Tuning an antibody Fv against a DUF7344 domain-containing protein from Halobacteriales

Target sequence: MSDVSLDSTDGRSGTDSPDAAPPVTPDTAFAALADQRRRIVATALREHTGDTMAIEALVDYVVSQGAPSGSTRRHAHTSIADVELPKLDDWSLVEYDSARKTVRYVASPLVEGLLAQITEHDDR

Starting Fv: VH: QVQLVQSGAEVKKPGASVKVSCKVSGYTFIGLLIHWVRQAPGKGLEWMGGFRVGSGRRIYAQKFQGRVTMTEDTSTDTAYMELSSLRSEDTAVYYCATLSTIISSSLNKGPWGRGTLVTVSS VL: QSALTQPPSASGSPGQSVTISCTGTSSDIGGYYDVSWYQQHPGKAPKLMIYEVNKRPSGVPDRFSGSKSGNTASLTVSGLQAEDEADYYCSSYASSDSPVVFGTGTKVTVL

The two are predicted to dock like this:
Amino acid sequence: MSDVSLDSTDGRSGTDSPDAAPPVTPDTAFAALADQRRRIVATALREHTGDTMAIEALVDYVVSQGAPSGSTRRHAHTSIADVELPKLDDWSLVEYDSARKTVRYVASPLVEGLLAQITEHDDR
Amino acid sequence: QVQLVQSGAEVKKPGASVKVSCKVSGYTFIGLLIHWVRQAPGKGLEWMGGFRVGSGRRIYAQKFQGRVTMTEDTSTDTAYMELSSLRSEDTAVYYCATLSTIISSSLNKGPWGRGTLVTVSS
Amino acid sequence: QSALTQPPSASGSPGQSVTISCTGTSSDIGGYYDVSWYQQHPGKAPKLMIYEVNKRPSGVPDRFSGSKSGNTASLTVSGLQAEDEADYYCSSYASSDSPVVFGTGTKVTVL
């Protein structure tokens, strides 16, 4: 950005804070990554190169990684949409818009480091 | 504040390669979504490819498959785009950008580098 | 993936409104809420004006607004000012193989 320390966008209304999440604590990172399904969700979001990911695409990915199709997909959808994404949102690891059925990945250095180590070991 | 600082302009001959750098400061580099976009003189924006820093996945626009490589160096918080087998049609300004990605530690949203002019001439 | 279609130009007098269309398909504009609009002044990098169809980054005036209906997204610039004279590009998510597609661009002229 060519913006310097001076605010060249002008329209920044001093009342608008970025929706910045607090840093993820170690306890939160370990809780988030303790569950295999949540690790698969995090991996999908990390590998997604669009700004947001549709929940249907995320569910498809999770099912492809270790669940049979059919009724399992419907249960995975409900679990992801109603339980896992709300938890990840509360932990500030994603931004979940349930009305638009989209999720945005929120980078966390601690979570990224842990996922990289887990992925490396899983490939062995 | 988040900044994307790109390397300087380059003049290249057809058949050569160019490697453009994009140093990120003011935000955590790992996990950041980086895209490369070019713009030929008088033309529109053309997406070349992108990746999330630290992931193994690279997505390249089909037009550039086989000629473009995007890499990162997490020790210097720098992303790179290398384009090989240059032609005169590759003359353009090359941008690194986060596009609409939210950067939670900053008031900046979707920052772009200032661009790197690459001129390919015989 | 074909570029999103925008009119090549649009114009208005100061104080008027200009609306720019961005037409894609059910596979991009129609299927996703990842629609953005960029403003580009000559010689400058693009600047994000709208993301996620209708959200404004901090610092973008509320006279810039976005919407979509079906396969067409729209940017409206109300209360047109001289500094709004620029090129405007839309973008959308298209697929995992092509996560970004840009529109063809619209030159806005303030009369």

The site centered on the target's His48 to Asp51 loop and its Arg100 to Tyr105 stretch. Binder residues are labeled heavy or light, all others belong to the target, and numbering is sequential along each chain. Nothing was measured: every structure and outcome here came from computational prediction.

Step 1 combined heavy p.Gly50Arg with light p.Ser58Asp. The glycine had grazed target Thr49, and the serine Gly11 and Asp16. Modeling suggested much looser binding than for the starting design, which remained the current lead. No reliable pose emerged. Arginine may have crowded the loop, but neither mutation was tested alone.

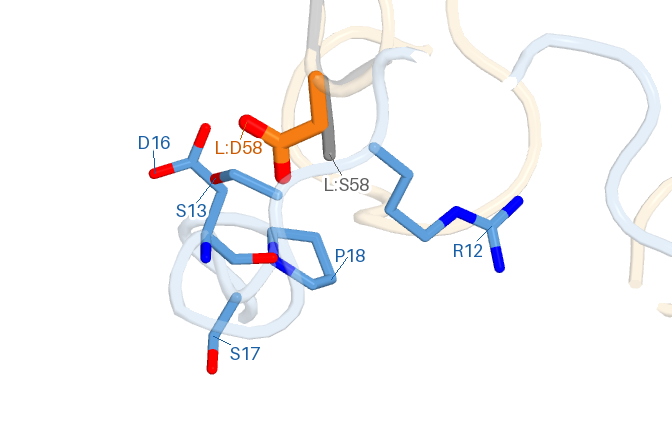
Light p.Ser58Asp overlaid on the earlier pose near target Arg12 and Asp16, with the old side chain gray, the new one orange and target residues blue. In every panel, a dashed line is a polar contact in that particular model; the description keeps to bonds found in a majority of the models.

Step 2 was heavy p.Leu107Lys, at a CDR-H3 position with no consistent target contact. Predicted affinity roughly matched the current lead, so the leucine stayed. The pose shifted and the lysine only brushed target Asp19, probably too lightly to matter.

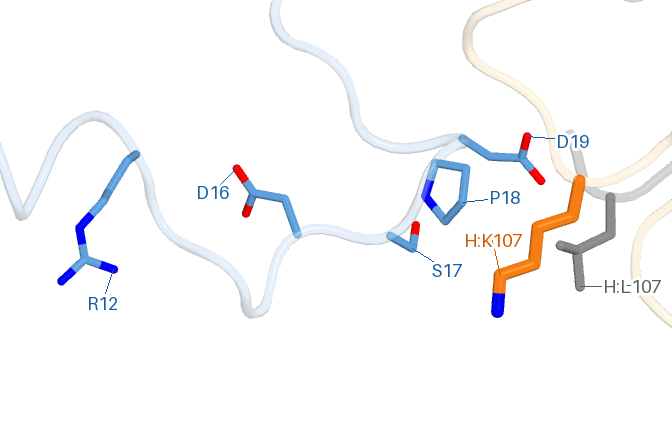
Heavy p.Leu107Lys with target Asp16, Pro18 and Asp19.

Step 3 paired heavy p.Arg57Glu with light p.Tyr33Phe. The arginine had skimmed target Glu47, while the tyrosine rested against Arg100. Predicted binding dropped sharply, leaving the Fv's placement uncertain. Repulsion between the new glutamate and Glu47 was plausible, though the lost tyrosine hydroxyl could also have mattered.

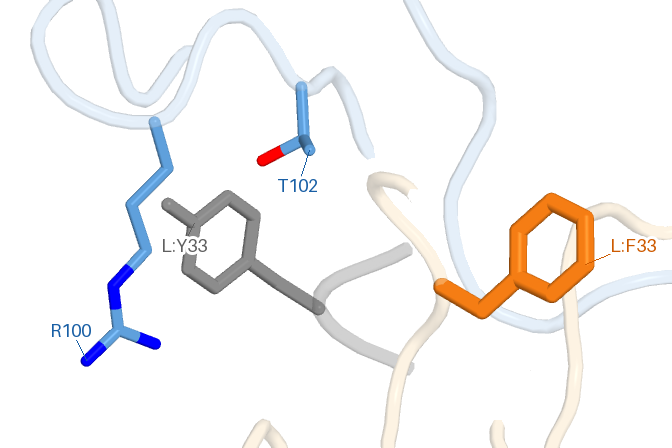
Light p.Tyr33Phe overlaid on the earlier pose, with target Arg100 and Thr102.

Step 4 introduced heavy p.Arg52Trp and light p.Tyr51Arg. Heavy Arg52, in CDR-H2, had hydrogen-bonded to the backbone of target Arg46 and His48 and lain against Arg46 and Tyr105. The framework tyrosine had just reached Arg104. The pair appeared to impair modeled binding severely, and no dependable complex formed. Lost backbone bonds or a new positive charge beside Arg104 could have been responsible.

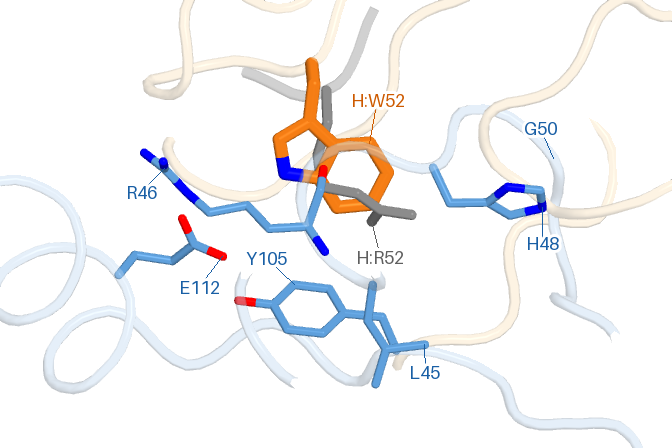
Heavy p.Arg52Trp overlaid on the earlier pose, with target Arg46, His48 and Tyr105.

Step 5 was heavy p.Ser104Gly in CDR-H3, where the serine had lightly touched target Ala20 and Val106. Once introduced, it impaired predicted binding, and the pose became uncertain. Such faint contacts hardly explained this, although glycine may have made the loop too flexible.

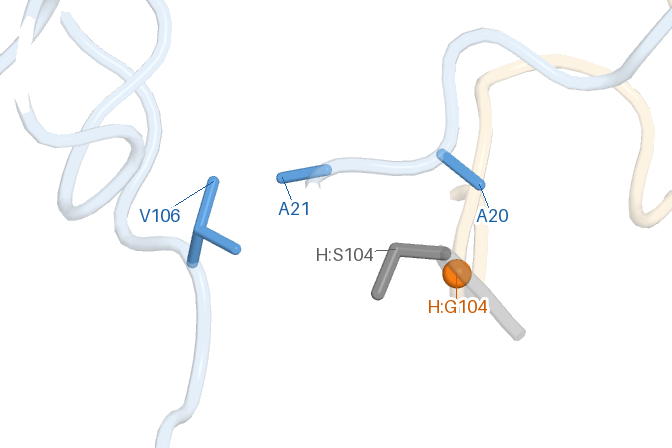
Heavy p.Ser104Gly overlaid on the earlier pose, with target Ala20 and Val106.

Step 6 tested heavy p.Arg52Tyr alone, replacing the arginine that held the backbone of target Arg46 and His48. With it, the Fv was predicted to bind far less tightly and had no convincing pose. Tyrosine probably could not replace a guanidinium group, which can donate hydrogen bonds to several carbonyls at once.

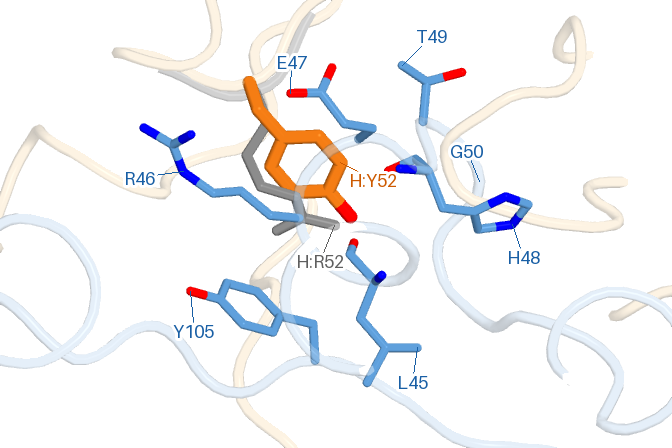
Heavy p.Arg52Tyr overlaid on the earlier pose, with target Arg46, His48 and Gly50.

Step 7 was heavy p.Gly31Asp in CDR-H1, where glycine had grazed target Tyr105, Ala107 and Glu112. The model suggested greatly loosened binding and offered no trustworthy arrangement. Aspartate may have lacked room or been repelled by Glu112.

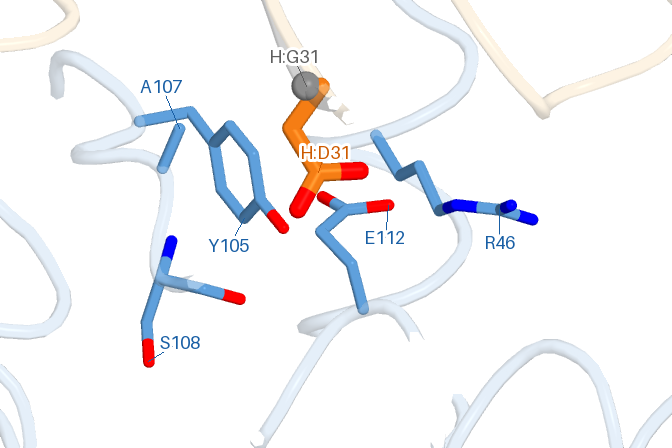
Heavy p.Gly31Asp overlaid on the earlier pose, with target Tyr105, Ala107 and Glu112.

Step 8 combined heavy p.Arg52Ser and heavy p.Leu107Asp, replacing the backbone-binding arginine and a leucine with no regular partner. Computed affinity fell far below the current lead, without a credible pose. Serine was probably too short to reach the target backbone, though the aspartate's share was unknown.

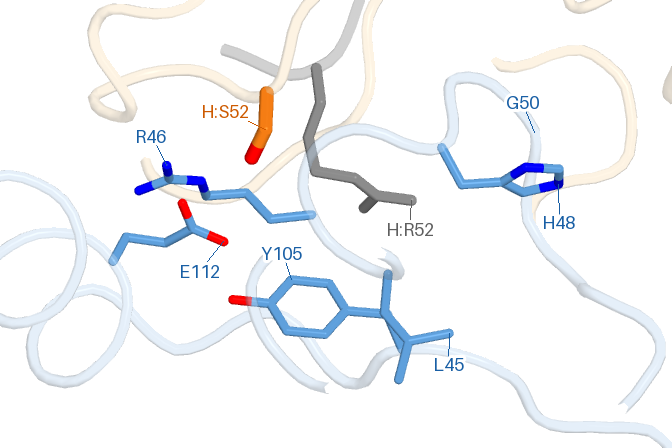
Heavy p.Arg52Ser with target Arg46, His48 and Tyr105.

Step 9 was light p.Pro99Gln in CDR-L3, where proline had rested on target Thr49. Predicted binding rose, and this became the current lead. The glutamine made no lasting contact, but the pose shifted. Light Asp34 gained packing and a hydrogen bond to the backbone of target Thr52, while light Glu52 no longer sat close to Asp51 and Asp97. The benefit therefore seemed indirect, through better seating and less repulsion between acids.

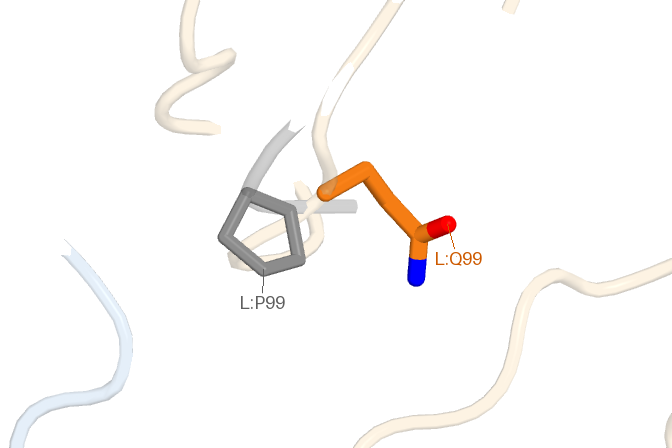
Light p.Pro99Gln with the old binder overlaid on the new pose and no target residue near enough to draw.

Step 10 tried heavy p.Leu107Lys on this new background, where the leucine still lacked a steady partner. It appeared to have little effect on modeled binding and was not kept. The pose moved, but the lysine found no partner either, which likely explained the indifference.

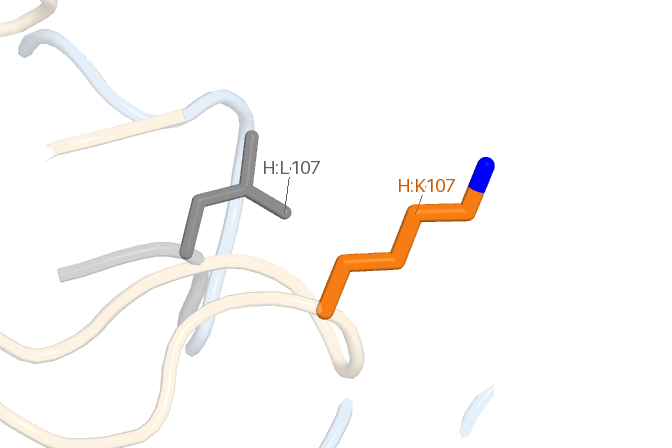
Heavy p.Leu107Lys with the old binder overlaid on the new pose and no target residue within drawing range.

Step 11 paired light p.Tyr33Thr with light p.Tyr93Val. The first ring had lain against target Arg100, the second against Gly50 and Asp51. Introduced together, they badly impaired predicted binding and left the pose unresolved. Short, branched side chains presumably could not cover the same surface, but either loss might have dominated.

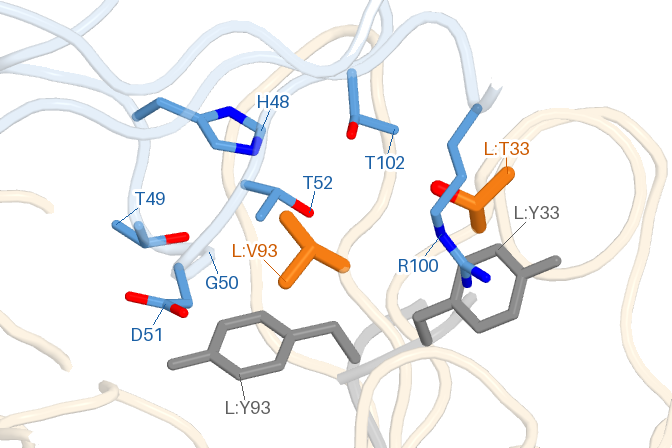
Light p.Tyr33Thr and p.Tyr93Val with target Gly50, Asp51 and Arg100.

Step 12 combined heavy p.Ser100Asp with light p.Lys55His. The serine had hydrogen-bonded to target Asp51, and the lysine had sat near the similarly charged Arg100. With both, the Fv was expected to bind much less tightly, and it could not be placed reliably. Setting an acid against Asp51 probably outweighed any relief near Arg100.

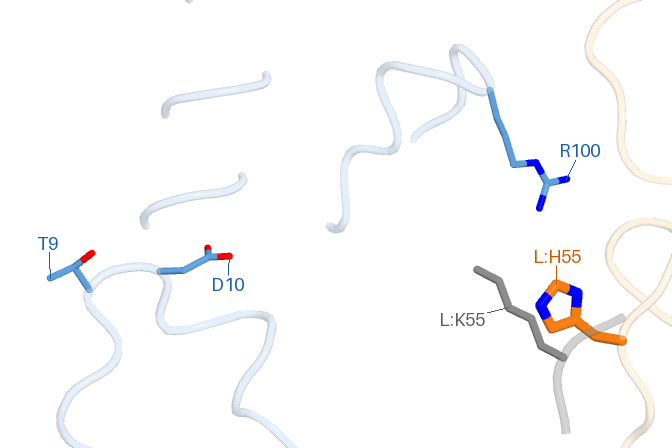
Light p.Lys55His with target Thr9, Asp10 and Arg100.

Step 13 joined heavy p.Leu33Pro to heavy p.Arg52Lys. The CDR-H1 leucine had covered target Thr49 and Gly50, beside the arginine's backbone bonds. Modeling pointed to far looser binding, with no settled pose. Lysine kept the charge without arginine's bonding geometry, but the proline could also have done the damage.

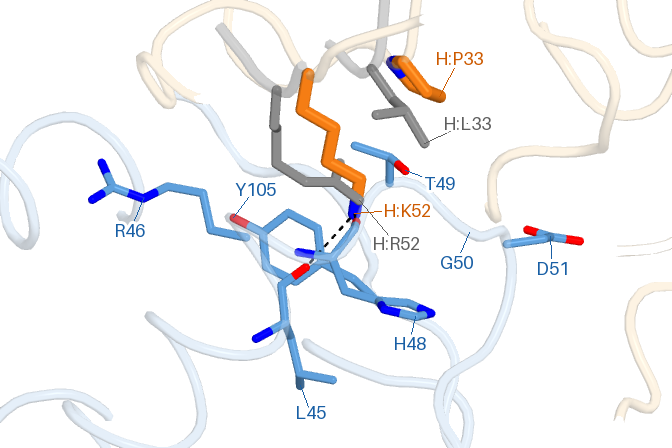
Heavy p.Leu33Pro and p.Arg52Lys with target Arg46, His48, Thr49 and Gly50.

Step 14 brought heavy p.Ile103Asp and heavy p.Leu107Lys into CDR-H3, where neither old residue had consistently touched the target. Predicted affinity increased, and both entered the current lead. The pose shifted, and although the aspartate only skimmed target Glu95, neighboring heavy Ser104 now pressed against that glutamate and hydrogen-bonded to it through backbone and side chain. The lysine remained unengaged and had been neutral alone, so the aspartate probably helped reposition the loop, though a joint effect remained possible.

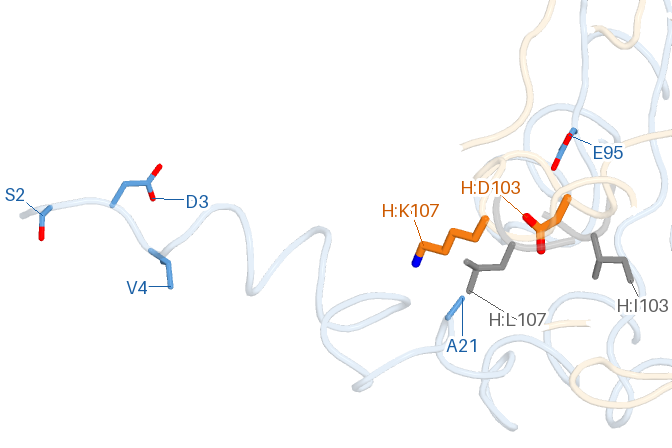
Heavy p.Ile103Asp and p.Leu107Lys with target Ala21 and Glu95.

Step 15 combined light p.Tyr33Trp with light p.Glu52Gln. The CDR-L1 tyrosine had leaned on target Arg100. The CDR-L2 glutamate had touched Thr52, formed a salt bridge with Arg104 and bonded to Arg100 through its own backbone. Computed binding rose, and both were carried forward. Tryptophan covered Thr102 as well as Arg100. Glutamine traded the salt bridge for a hydrogen bond to Asp51 and kept the other contacts. Heavy Thr101 gained a hydrogen bond to Arg104, while heavy Ser104 lost its packing against Glu95. The broader ring, the neutral amide beside an acid, or both could have helped.

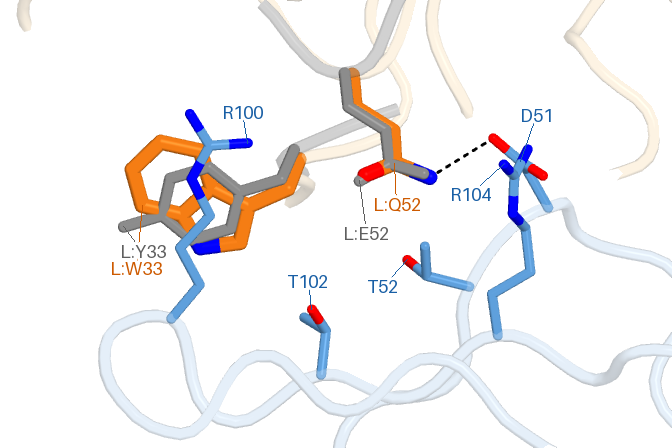
Light p.Tyr33Trp and p.Glu52Gln with target Asp51, Arg100, Thr102 and Arg104.

Step 16 tested heavy p.Leu33Pro alone, removing the leucine that lay over target Thr49 and Gly50. It appeared to impair modeled binding and was dropped. Proline made no stable contact, and heavy Ser104 lost its side-chain hydrogen bond to Glu95. Lost packing was the likely cause, perhaps with some backbone distortion.

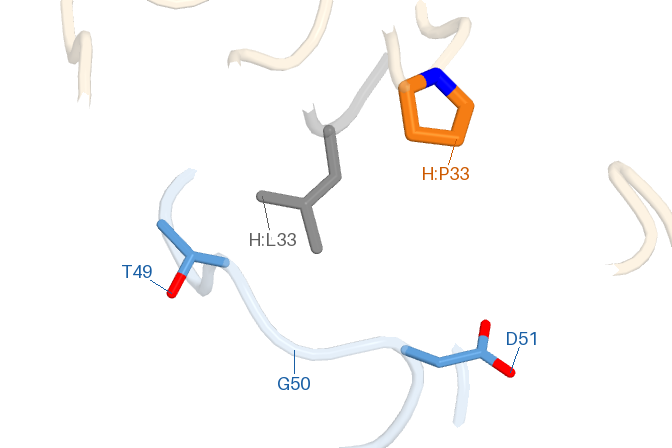
Heavy p.Leu33Pro with target Thr49, Gly50 and Asp51.

The best design came from step 15 and carried heavy p.Ile103Asp and p.Leu107Lys with light p.Tyr33Trp, p.Glu52Gln and p.Pro99Gln. Its interface was confidently modeled, and its predicted binding was far better than at the start.

Final Fv: VH: QVQLVQSGAEVKKPGASVKVSCKVSGYTFIGLLIHWVRQAPGKGLEWMGGFRVGSGRRIYAQKFQGRVTMTEDTSTDTAYMELSSLRSEDTAVYYCATLSTIDSSSKNKGPWGRGTLVTVSS VL: QSALTQPPSASGSPGQSVTISCTGTSSDIGGYWDVSWYQQHPGKAPKLMIYQVNKRPSGVPDRFSGSKSGNTASLTVSGLQAEDEADYYCSSYASSDSQVVFGTGTKVTVL

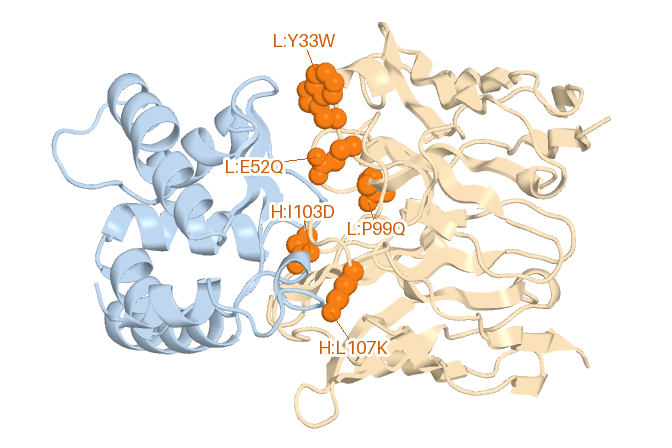
The final complex, with the target pale blue, the binder pale orange and side chains that differ from the start as orange spheres.

Overall, the predictions favored a close grip on the target loop: arginine at heavy 52 for the backbone of Arg46, His48 and Gly50, leucine at heavy 33 over Thr49 and Gly50, and neutral hydrogen-bonding residues at heavy 100 and light 52 facing Asp51. Light Asp34 bonded to Asp51 and Thr52 despite the nearby like charge. Around that core, they favored serine at heavy 104 positioned to meet Glu95, aspartate at heavy 103, and glutamine over proline at light 99. Aromatic rings suited light 33 against Arg100 and light 93 against Gly50, though the evidence there, as for heavy 100 and light 52, came from paired mutations. The changes to avoid were replacing heavy Arg52 and placing proline at heavy 33, glycine at heavy 104, or an acid at heavy 31 and probably heavy 100.